# Reading a two-helix binder against a bacterial nucleotidyltransferase

The target is a nucleotidyltransferase from Verrucomicrobiaceae; the sequence may be a single domain of it. The binder is a 75-residue minibinder that meets it with two helices.

Target sequence: MSKRELVRLHREAILEAARSLGAERIRLFGSVARGDDDDHSDVDFIVKMHPEMDVFDLVDLKDRLQTILGCPVDVLTEHPWMRERLRLAIEEAAVEP

Starting binder: SLEEEIEALEEAIKKVGEALDILWGAVQALRASPNYSEEKEKALWEEIGPLADEYEDLMERAMERVRELKEELAQ

Structure prediction before any mutation:
């Protein structure tokens, strides 16, 4: 099963984990988003933070996502203080789970 | 290969993101302090803001380069 298919299979659990920790949105980037992942690839997520979400919530989210998927994950964060130019670049790079 | 360049740039993007997370963590540590004030947070942002700007510039440039390489792959 590809990493992209694994994400699709667990989509609702992924979205619920992000929502329960206060994330506004969770998306994919990197090799899984491009469709060229291999067995050694991490699953890379972009997480849009709510202003009240803290770095400990990010650690908890990463741990939950690894448990859900059974493989290593990375989390790239979109902070509420990031400037618009960077947010547009993130939007262009991101793929819905 | 172009794929290897994309992967290296995406790894760099993730590392810059970790640096931004650390800077945000410093702000959050200040907010949790019993000596917190809005004036102290403003002073902290004045100190770390230029560094955060540099990291955001680096991330934007890396993301733009990844986009360009993806277009080359599609040709």

The site on the target mixes three kinds of surface. Acidic residues (Asp36, Asp38, Asp42, Asp44, Asp74) lie near Arg34. Arg83 and Arg85 form a basic stretch. Between and around them are greasy residues, including Phe29, Leu76, Trp81, Leu86, Ala89 and Ile90.

The starting binder answers each in kind. On helix 1, Glu10 pairs with the target's Arg34, Lys14 with Asp44 and Asp74, and Trp24 lies against Met49, His79 and Trp81. On helix 2, Glu56, Asp57 and Glu60 face the target's arginines, while Met59 and Met63 cover Leu86, Ala89 and Ile90.

The structures and binding effects described here are all computed, and only experiments could confirm them. Each mutant is built on the best design so far, and its mutations carry forward only if it becomes the new best.

## G17K, D57E and R67E

This mutant changes Gly17 on helix 1 and Asp57 and Arg67 on helix 2. It is predicted to weaken binding greatly, and the model finds no reliable placement for it on the target. In the starting design, Gly17 only grazes the target's Leu76, Asp57 forms a salt bridge with Arg83, and Arg67 sits near Glu92. One possible problem is Lys17, which brings length and charge up to a leucine, but the three mutations are not separated.

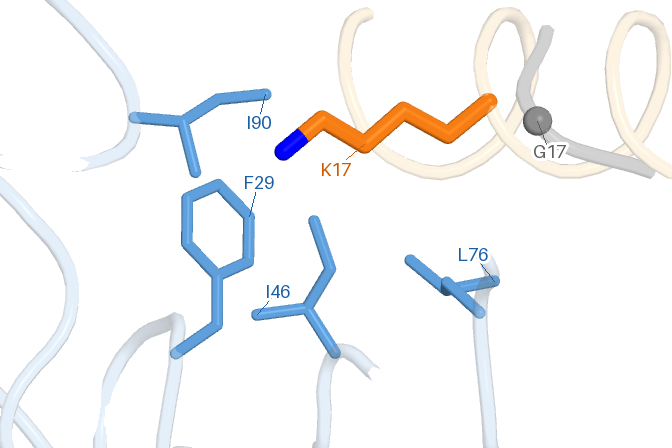
G17K in close-up, with the old side chain gray, the new one orange, and the target's Phe29, Ile46, Leu76 and Ile90 blue. Throughout, dashed lines are the polar contacts of just the one model drawn; only those that persist from model to model count as bonds in the text.

## I13F, L20V, E60I and M63H

Two mutations fall on helix 1 and two on helix 2. The modelled interface deteriorates severely, again without a trustworthy pose. Before the change, Ile13 touches the target's Leu76, Leu20 touches Trp81, and Met63 covers Ala89 and Ile90. Glu60 does the most, with salt bridges to Arg83 and Arg85 and a hydrogen bond to the backbone of Leu86. Isoleucine has no charge to offer those arginines, which may be part of the loss.

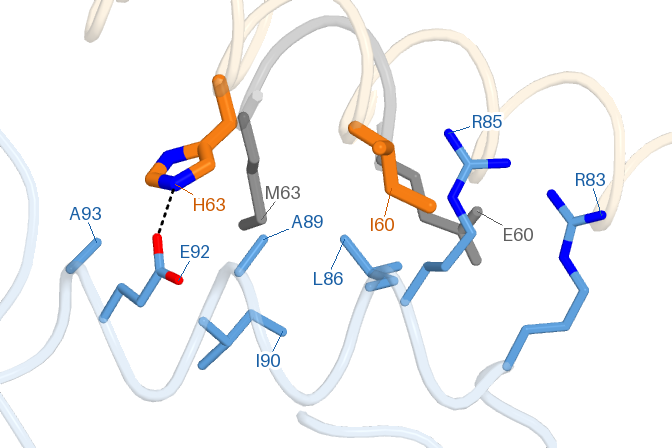
M63H and E60I beside the target's Arg83, Arg85, Leu86, Ala89, Ile90, Glu92 and Ala93.

## I6Q, E56V and M59E

Here Ile6 on helix 1 changes together with Glu56 and Met59 on helix 2. Predicted binding drops sharply, and no dependable complex emerges. Ile6 had rested on the target's Arg34 and Met59 on Leu86. Glu56 had paired with Arg83, bonded to its backbone, and touched Met82 and Leu86. Putting an acid at 59, against a leucine, is a plausible liability, though the trio cannot show which mutation matters most.

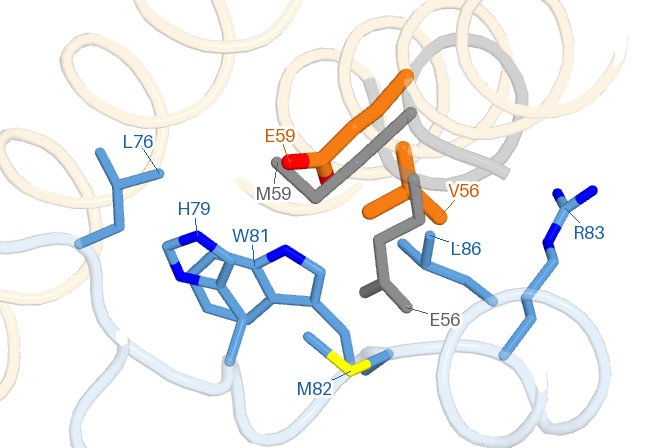
E56V and M59E near the target's Leu76, His79, Trp81, Met82, Arg83 and Leu86.

## G17A, R61Q and E71A

Position 17 returns, now as alanine, with two helix 2 mutations at residues that have no steady contact with the target. This mutant is predicted to bind about as well as the best design so far, which therefore stays in place. Ala17 now rests on the target's Leu76, but Ile13 lets go of that same leucine. One small greasy contact replacing another may explain the level result.

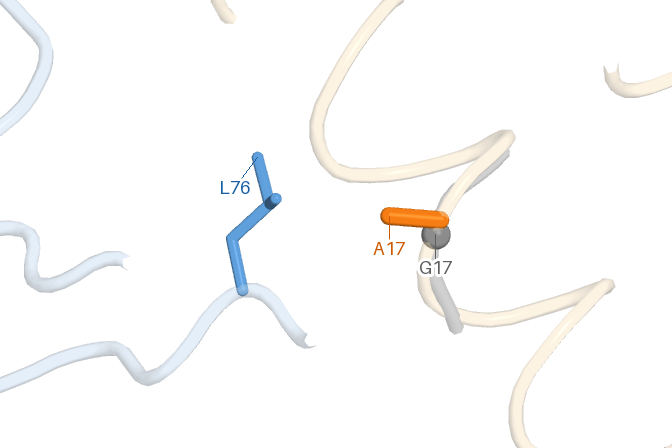
G17A at the target's Leu76.

## K14R, L20S and D57S

Lys14 and Leu20 lie on helix 1, Asp57 on helix 2. The computed effect is a large loss of binding, with no believable pose. Lys14 had bridged the target's Asp44 and Asp74, Leu20 had touched Trp81, and Asp57 had paired with Arg83. Arginine keeps the positive charge at 14, whereas serine removes the negative one at 57, so the lost charge is a likelier contributor, though not an isolated one.

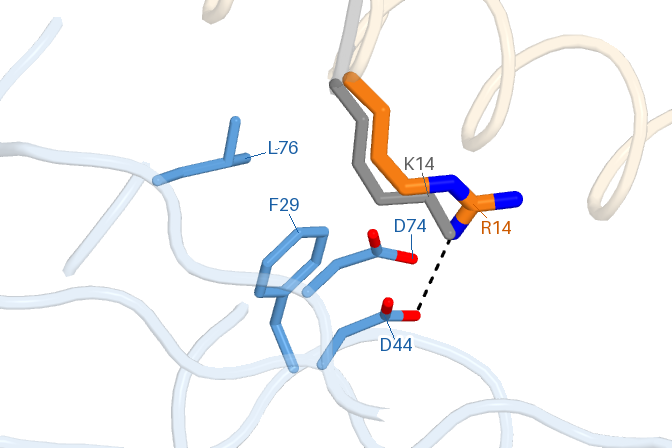
K14R facing the target's Phe29, Asp44, Asp74 and Leu76.

## D21L, W45Y and K70Y

One mutation is on helix 1 and two are on helix 2. The mutant is predicted to bind far worse, and its placement cannot be trusted. Asp21 had hydrogen-bonded to the target's Thr77 and His79, Trp45 had touched Trp81, and Lys70 had lain along Arg34. Leucine cannot make hydrogen bonds through its side chain, but with three mutations together nothing shows that this is the decisive loss.

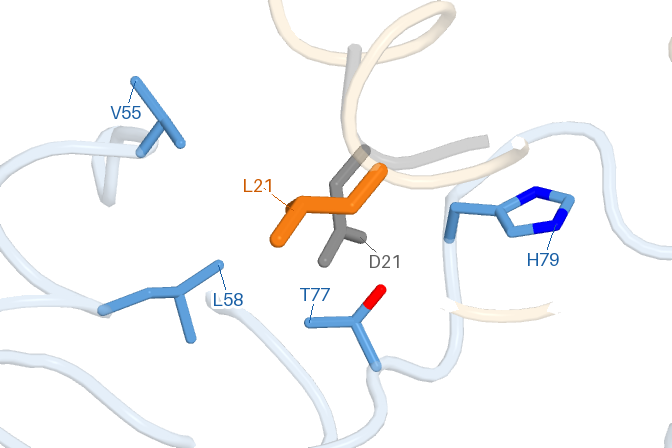
D21L near the target's Val55, Leu58, Thr77 and His79.

## D21E, W24Y and E38K

Two neighbors on helix 1 change along with Glu38, a helix 2 residue away from the target. Predicted binding weakens greatly, although this time the contacts can be read. Glu21 keeps a hydrogen bond to the target's Thr77 but loses the one to His79. Tyr24 still covers His79 and Trp81 but no longer reaches Met49, and Leu20 leaves Trp81. The smaller aromatic ring at 24 may fill this pocket less well; Val27 and Gln28 gain contact with Trp81 without rescuing the mutant.

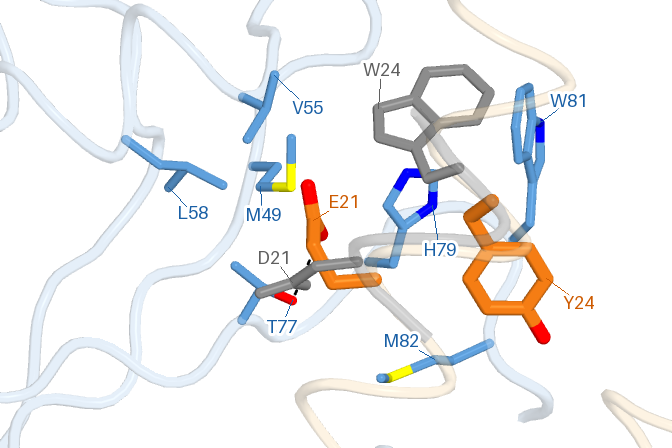
W24Y and D21E among the target's Met49, Val55, Leu58, Thr77, His79, Trp81 and Met82.

## G17A, A52K and R67K

Alanine is tried again at 17, now with two lysines on helix 2. The modelled interface gets worse, though it does not collapse. On paper there are gains: Lys52 lies on the target's Trp81, Lys67 forms a salt bridge with Glu92, and Lys14 touches Leu76. Ile13 loses Leu76, while Ala17 only brushes it. The contacts do not explain why the balance is unfavorable.

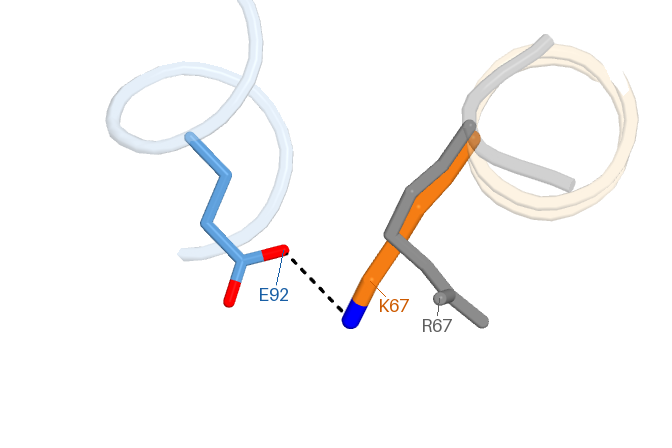
R67K beside the target's Glu92.

## E10D, G17N and K70R

This mutant shortens an acid, adds an amide on helix 1, and swaps one basic residue for another on helix 2. It is predicted to strengthen binding and becomes the best design so far. Asp10 keeps the salt bridge to the target's Arg34 while giving up contact with Gly30. Asn17 rests on Leu76 and hydrogen-bonds to Thr77, including its backbone. Arg70 stays against Arg34 despite the like charge and adds a salt bridge to Asp36. That new pairing of opposite charges may help, but credit belongs to the trio.

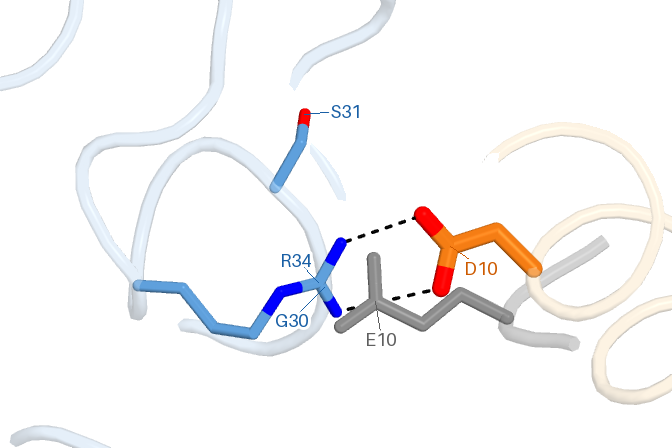
E10D near the target's Gly30, Ser31 and Arg34.

## D10S, R31F and E56N

The new Asp10 is tested as serine, with Arg31 on helix 1 and Glu56 on helix 2 also changed. Predicted binding falls steeply and the pose is lost. Asp10 had paired with the target's Arg34 and Glu56 with Arg83, while Arg31 had no steady contact. Both replacements at the paired positions are uncharged, so neither can restore a salt bridge; that is a reasonable suspect.

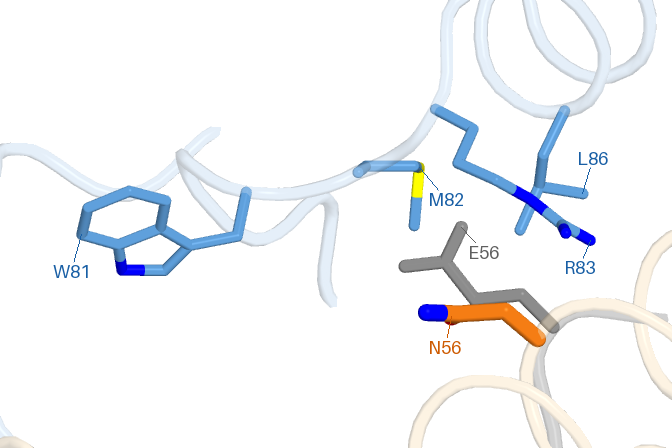
E56N, laid onto the earlier design's pose, near the target's Trp81, Met82, Arg83 and Leu86.

## E11K, A52K and M63L

Lys52 returns on helix 2, now with Leu63 and a lysine at position 11, which does not touch the target. The modelled interface improves, and these mutations join the best design so far. Lys52 lies on the target's Trp81. Leu63 keeps Phe29 and Ala89 but drops Ile90, which Met59 now picks up. The added contact at Trp81 may contribute, though Lys52 also appeared in a weaker mutant, so its effect seems to depend on its company.

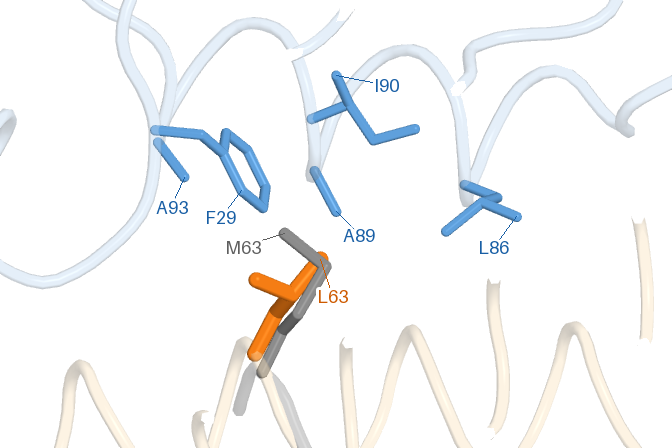
M63L among the target's Phe29, Leu86, Ala89, Ile90 and Ala93.

## I13P, M59Q, L63K and R70F

Four positions change, one on helix 1 and three on helix 2. The prediction is much weaker binding, with no settled pose. Met59 had covered the target's Leu86 and Ile90, Leu63 had covered Phe29 and Ala89, and Arg70 had bridged Asp36. Ile13 made only light contact, but proline tends to disrupt a helix, which could undermine the whole binder.

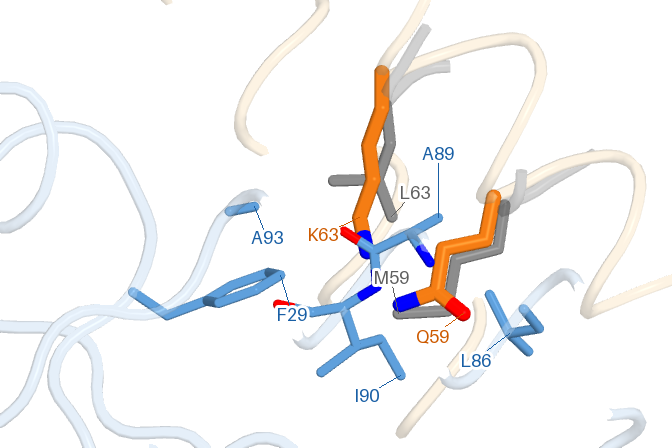
L63K and M59Q, laid onto the earlier design's pose, near the target's Phe29, Leu86, Ala89, Ile90 and Ala93.

## K15A, D21Q, W45K and I48L

Two mutations are on each helix; position 15 has no steady target contact before or after. Together they are predicted to strengthen binding, giving a new best design so far. Gln21 gives up Asp21's contacts with the target's Thr77 and His79 and rests on Leu58 instead. Lys45 still lies along Trp81, Leu48 now reaches it, and Lys52 bonds to its backbone. Fuller coverage of that large aromatic residue may outweigh the departure of Leu20 from it.

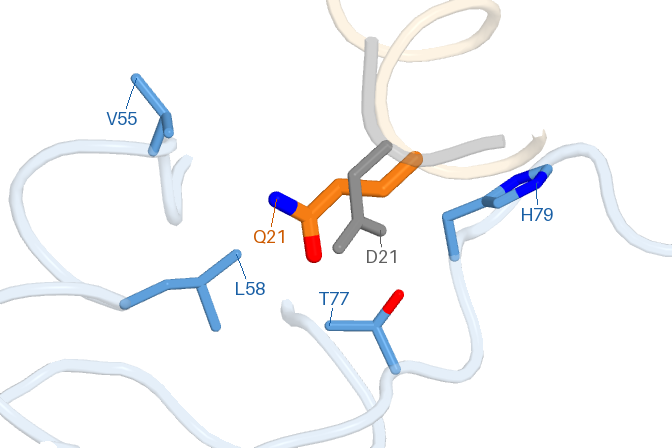
D21Q near the target's Val55, Leu58, Thr77 and His79.

## N17T, Q21D and L63M

Three positions changed earlier are revisited, with 21 and 63 going back to their starting residues. Binding is predicted to weaken. Asp21 regains the target's Thr77, Met63 regains Ile90, and Asp53 forms a salt bridge with Arg83. Thr17 stays on Leu76 but loses Asn17's hydrogen bond to the backbone of Thr77. That loss may count, yet the gains elsewhere leave the result only partly explained.

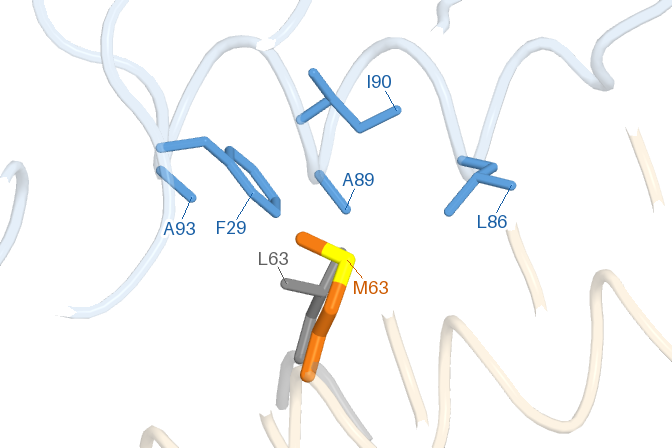
L63M among the target's Phe29, Leu86, Ala89, Ile90 and Ala93.

## I6L, D53T, E56R and E60D

Ile6 is on helix 1; the other three residues line helix 2. The predicted loss is large, and no firm pose survives. Ile6 and Asp53 had touched the target only lightly, at Arg34 and Arg83. Glu56 had paired with Arg83, and Glu60 with Arg83 and Arg85. Arginine at 56 would set positive charge against positive charge, a likely source of repulsion, even though Asp60 keeps its acid.

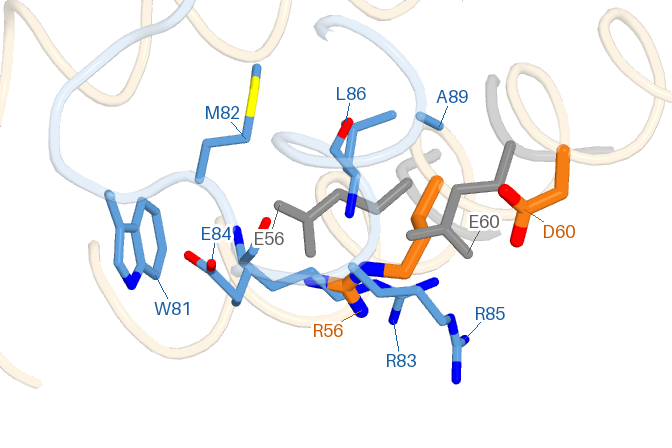
E56R and E60D, laid onto the earlier design's pose, near the target's Trp81, Met82, Arg83, Glu84, Arg85, Leu86 and Ala89.

## Q21W, V27D, Q28V and D57Y

Three helix 1 residues change with Asp57 on helix 2. The mutant is predicted to bind far worse, and the binder settles in a different pose. Trp21 gathers many contacts, among them the target's Ile46, Leu76, Met82 and Ile90. Meanwhile Asp27 leaves Trp81, Val28 loses its hydrogen bonds to the backbone of Pro51 and Met53, and Tyr57 loses both arginines. The bulk of Trp21 may favor the shift, but the new contacts do not compensate.

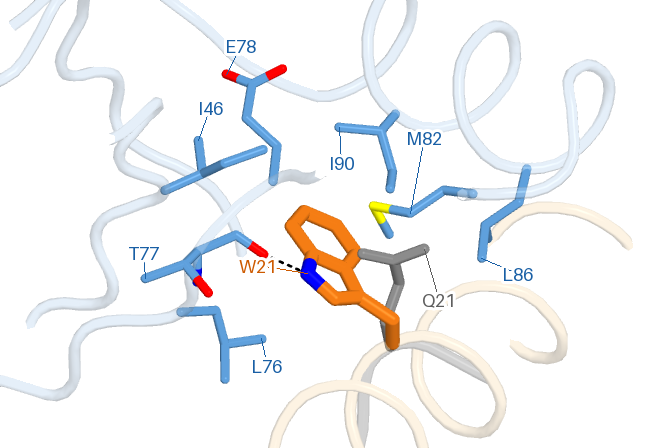
Q21W, with the old binder laid onto the new pose, near the target's Ile46, Leu76, Thr77, Glu78, Met82, Leu86 and Ile90.

## L23I, Q28S and K52E

Two helix 1 mutations accompany a charge reversal on helix 2. The modelled interface deteriorates. Ser28 loses Gln28's hydrogen bonds to the backbone of the target's Pro51 and Met53. Glu52 only skims Trp81, where Lys52 had lain against the ring and bonded to its backbone. Trp24 also leaves Met49 and Pro80, though it gains Met82. Serine's shorter side chain may simply fall short at 28.

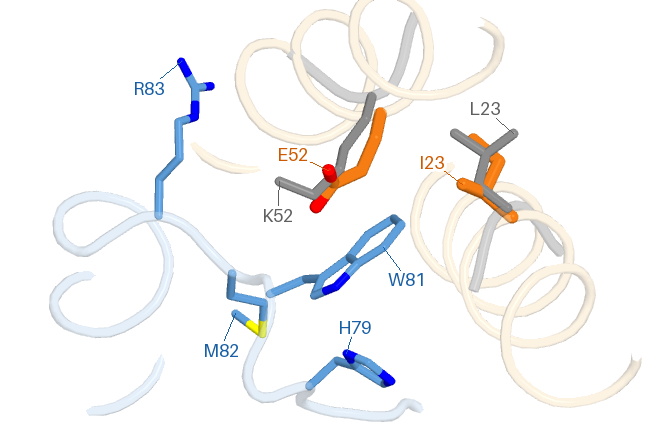
K52E and L23I near the target's His79, Trp81, Met82 and Arg83.

## I6L, L48Q and D53S

Leu6 returns on helix 1, with two polar residues on helix 2. Predicted binding drops by a large margin, although most contacts persist. Gln48 still touches the target's Trp81, and Leu6 and Ser53 keep their light contacts. Asp57 loses its salt bridge with Arg85, and Arg70 no longer rests on Asp36. A polar side chain at 48 may suit Trp81 less well, but the contacts do not account for so large a drop.

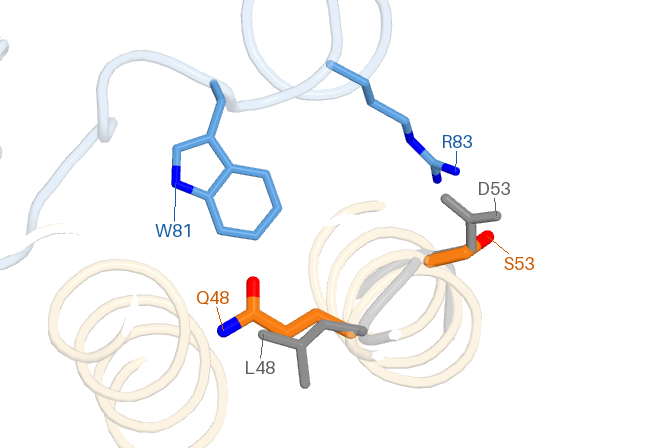
L48Q and D53S near the target's Trp81 and Arg83.

## The best design overall

The best design overall is the one that took on K15A, D21Q, W45K and I48L, on top of the two earlier sets of improvements. It is predicted to bind far better than the starting binder, through an interface modelled with confidence.

Final binder: SLEEEIEALDKAIKAVNEALQILWGAVQALRASPNYSEEKEKALKEELGPLKDEYEDLMERALERVRELREELAQ

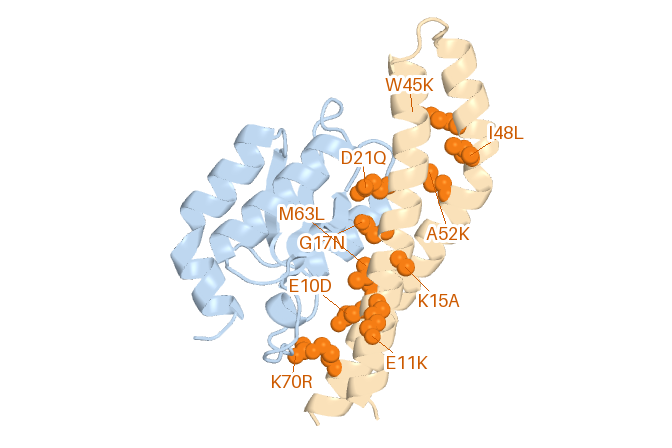
The whole final complex, with the target pale blue, the binder pale orange, and the side chains that differ from the start as orange spheres.

## What this target wants from a binder

The predictions favor matching charge first. Acids at 56, 57 and 60 face the target's Arg83 and Arg85, and every mutant that altered them did much worse, including two that kept an acid at 57 or 60. Since other mutations always came along, the glutamates at 56 and 60 and the aspartate at 57 are best kept, rather than proven essential one by one. Asp10 suits Arg34, and basic residues at 14 and 70 suit the acidic patch, with arginine at 70 reaching Asp36.

Around Trp81, the favored arrangement is a broad Trp24, a greasy Leu48, and lysines at 45 and 52. An acid at 52 looks unhelpful. Near Leu86, Ala89 and Ile90, greasy side chains at 59 and 63 are favored; polar or charged replacements there appeared only in mutants that fared far worse. Leucine and methionine at 63 both make good contact, and the evidence does not cleanly separate them.

On helix 1, asparagine at 17 and glutamine at 21 and 28 belong to the best design. Position 17 appears to prefer a modest side chain that can hydrogen-bond, and 21 shows that more contacts need not mean better predicted binding. The predictions advise against proline within the helices, uncharged or positive residues facing Arg83, and bulky additions that may move the binder off its pose.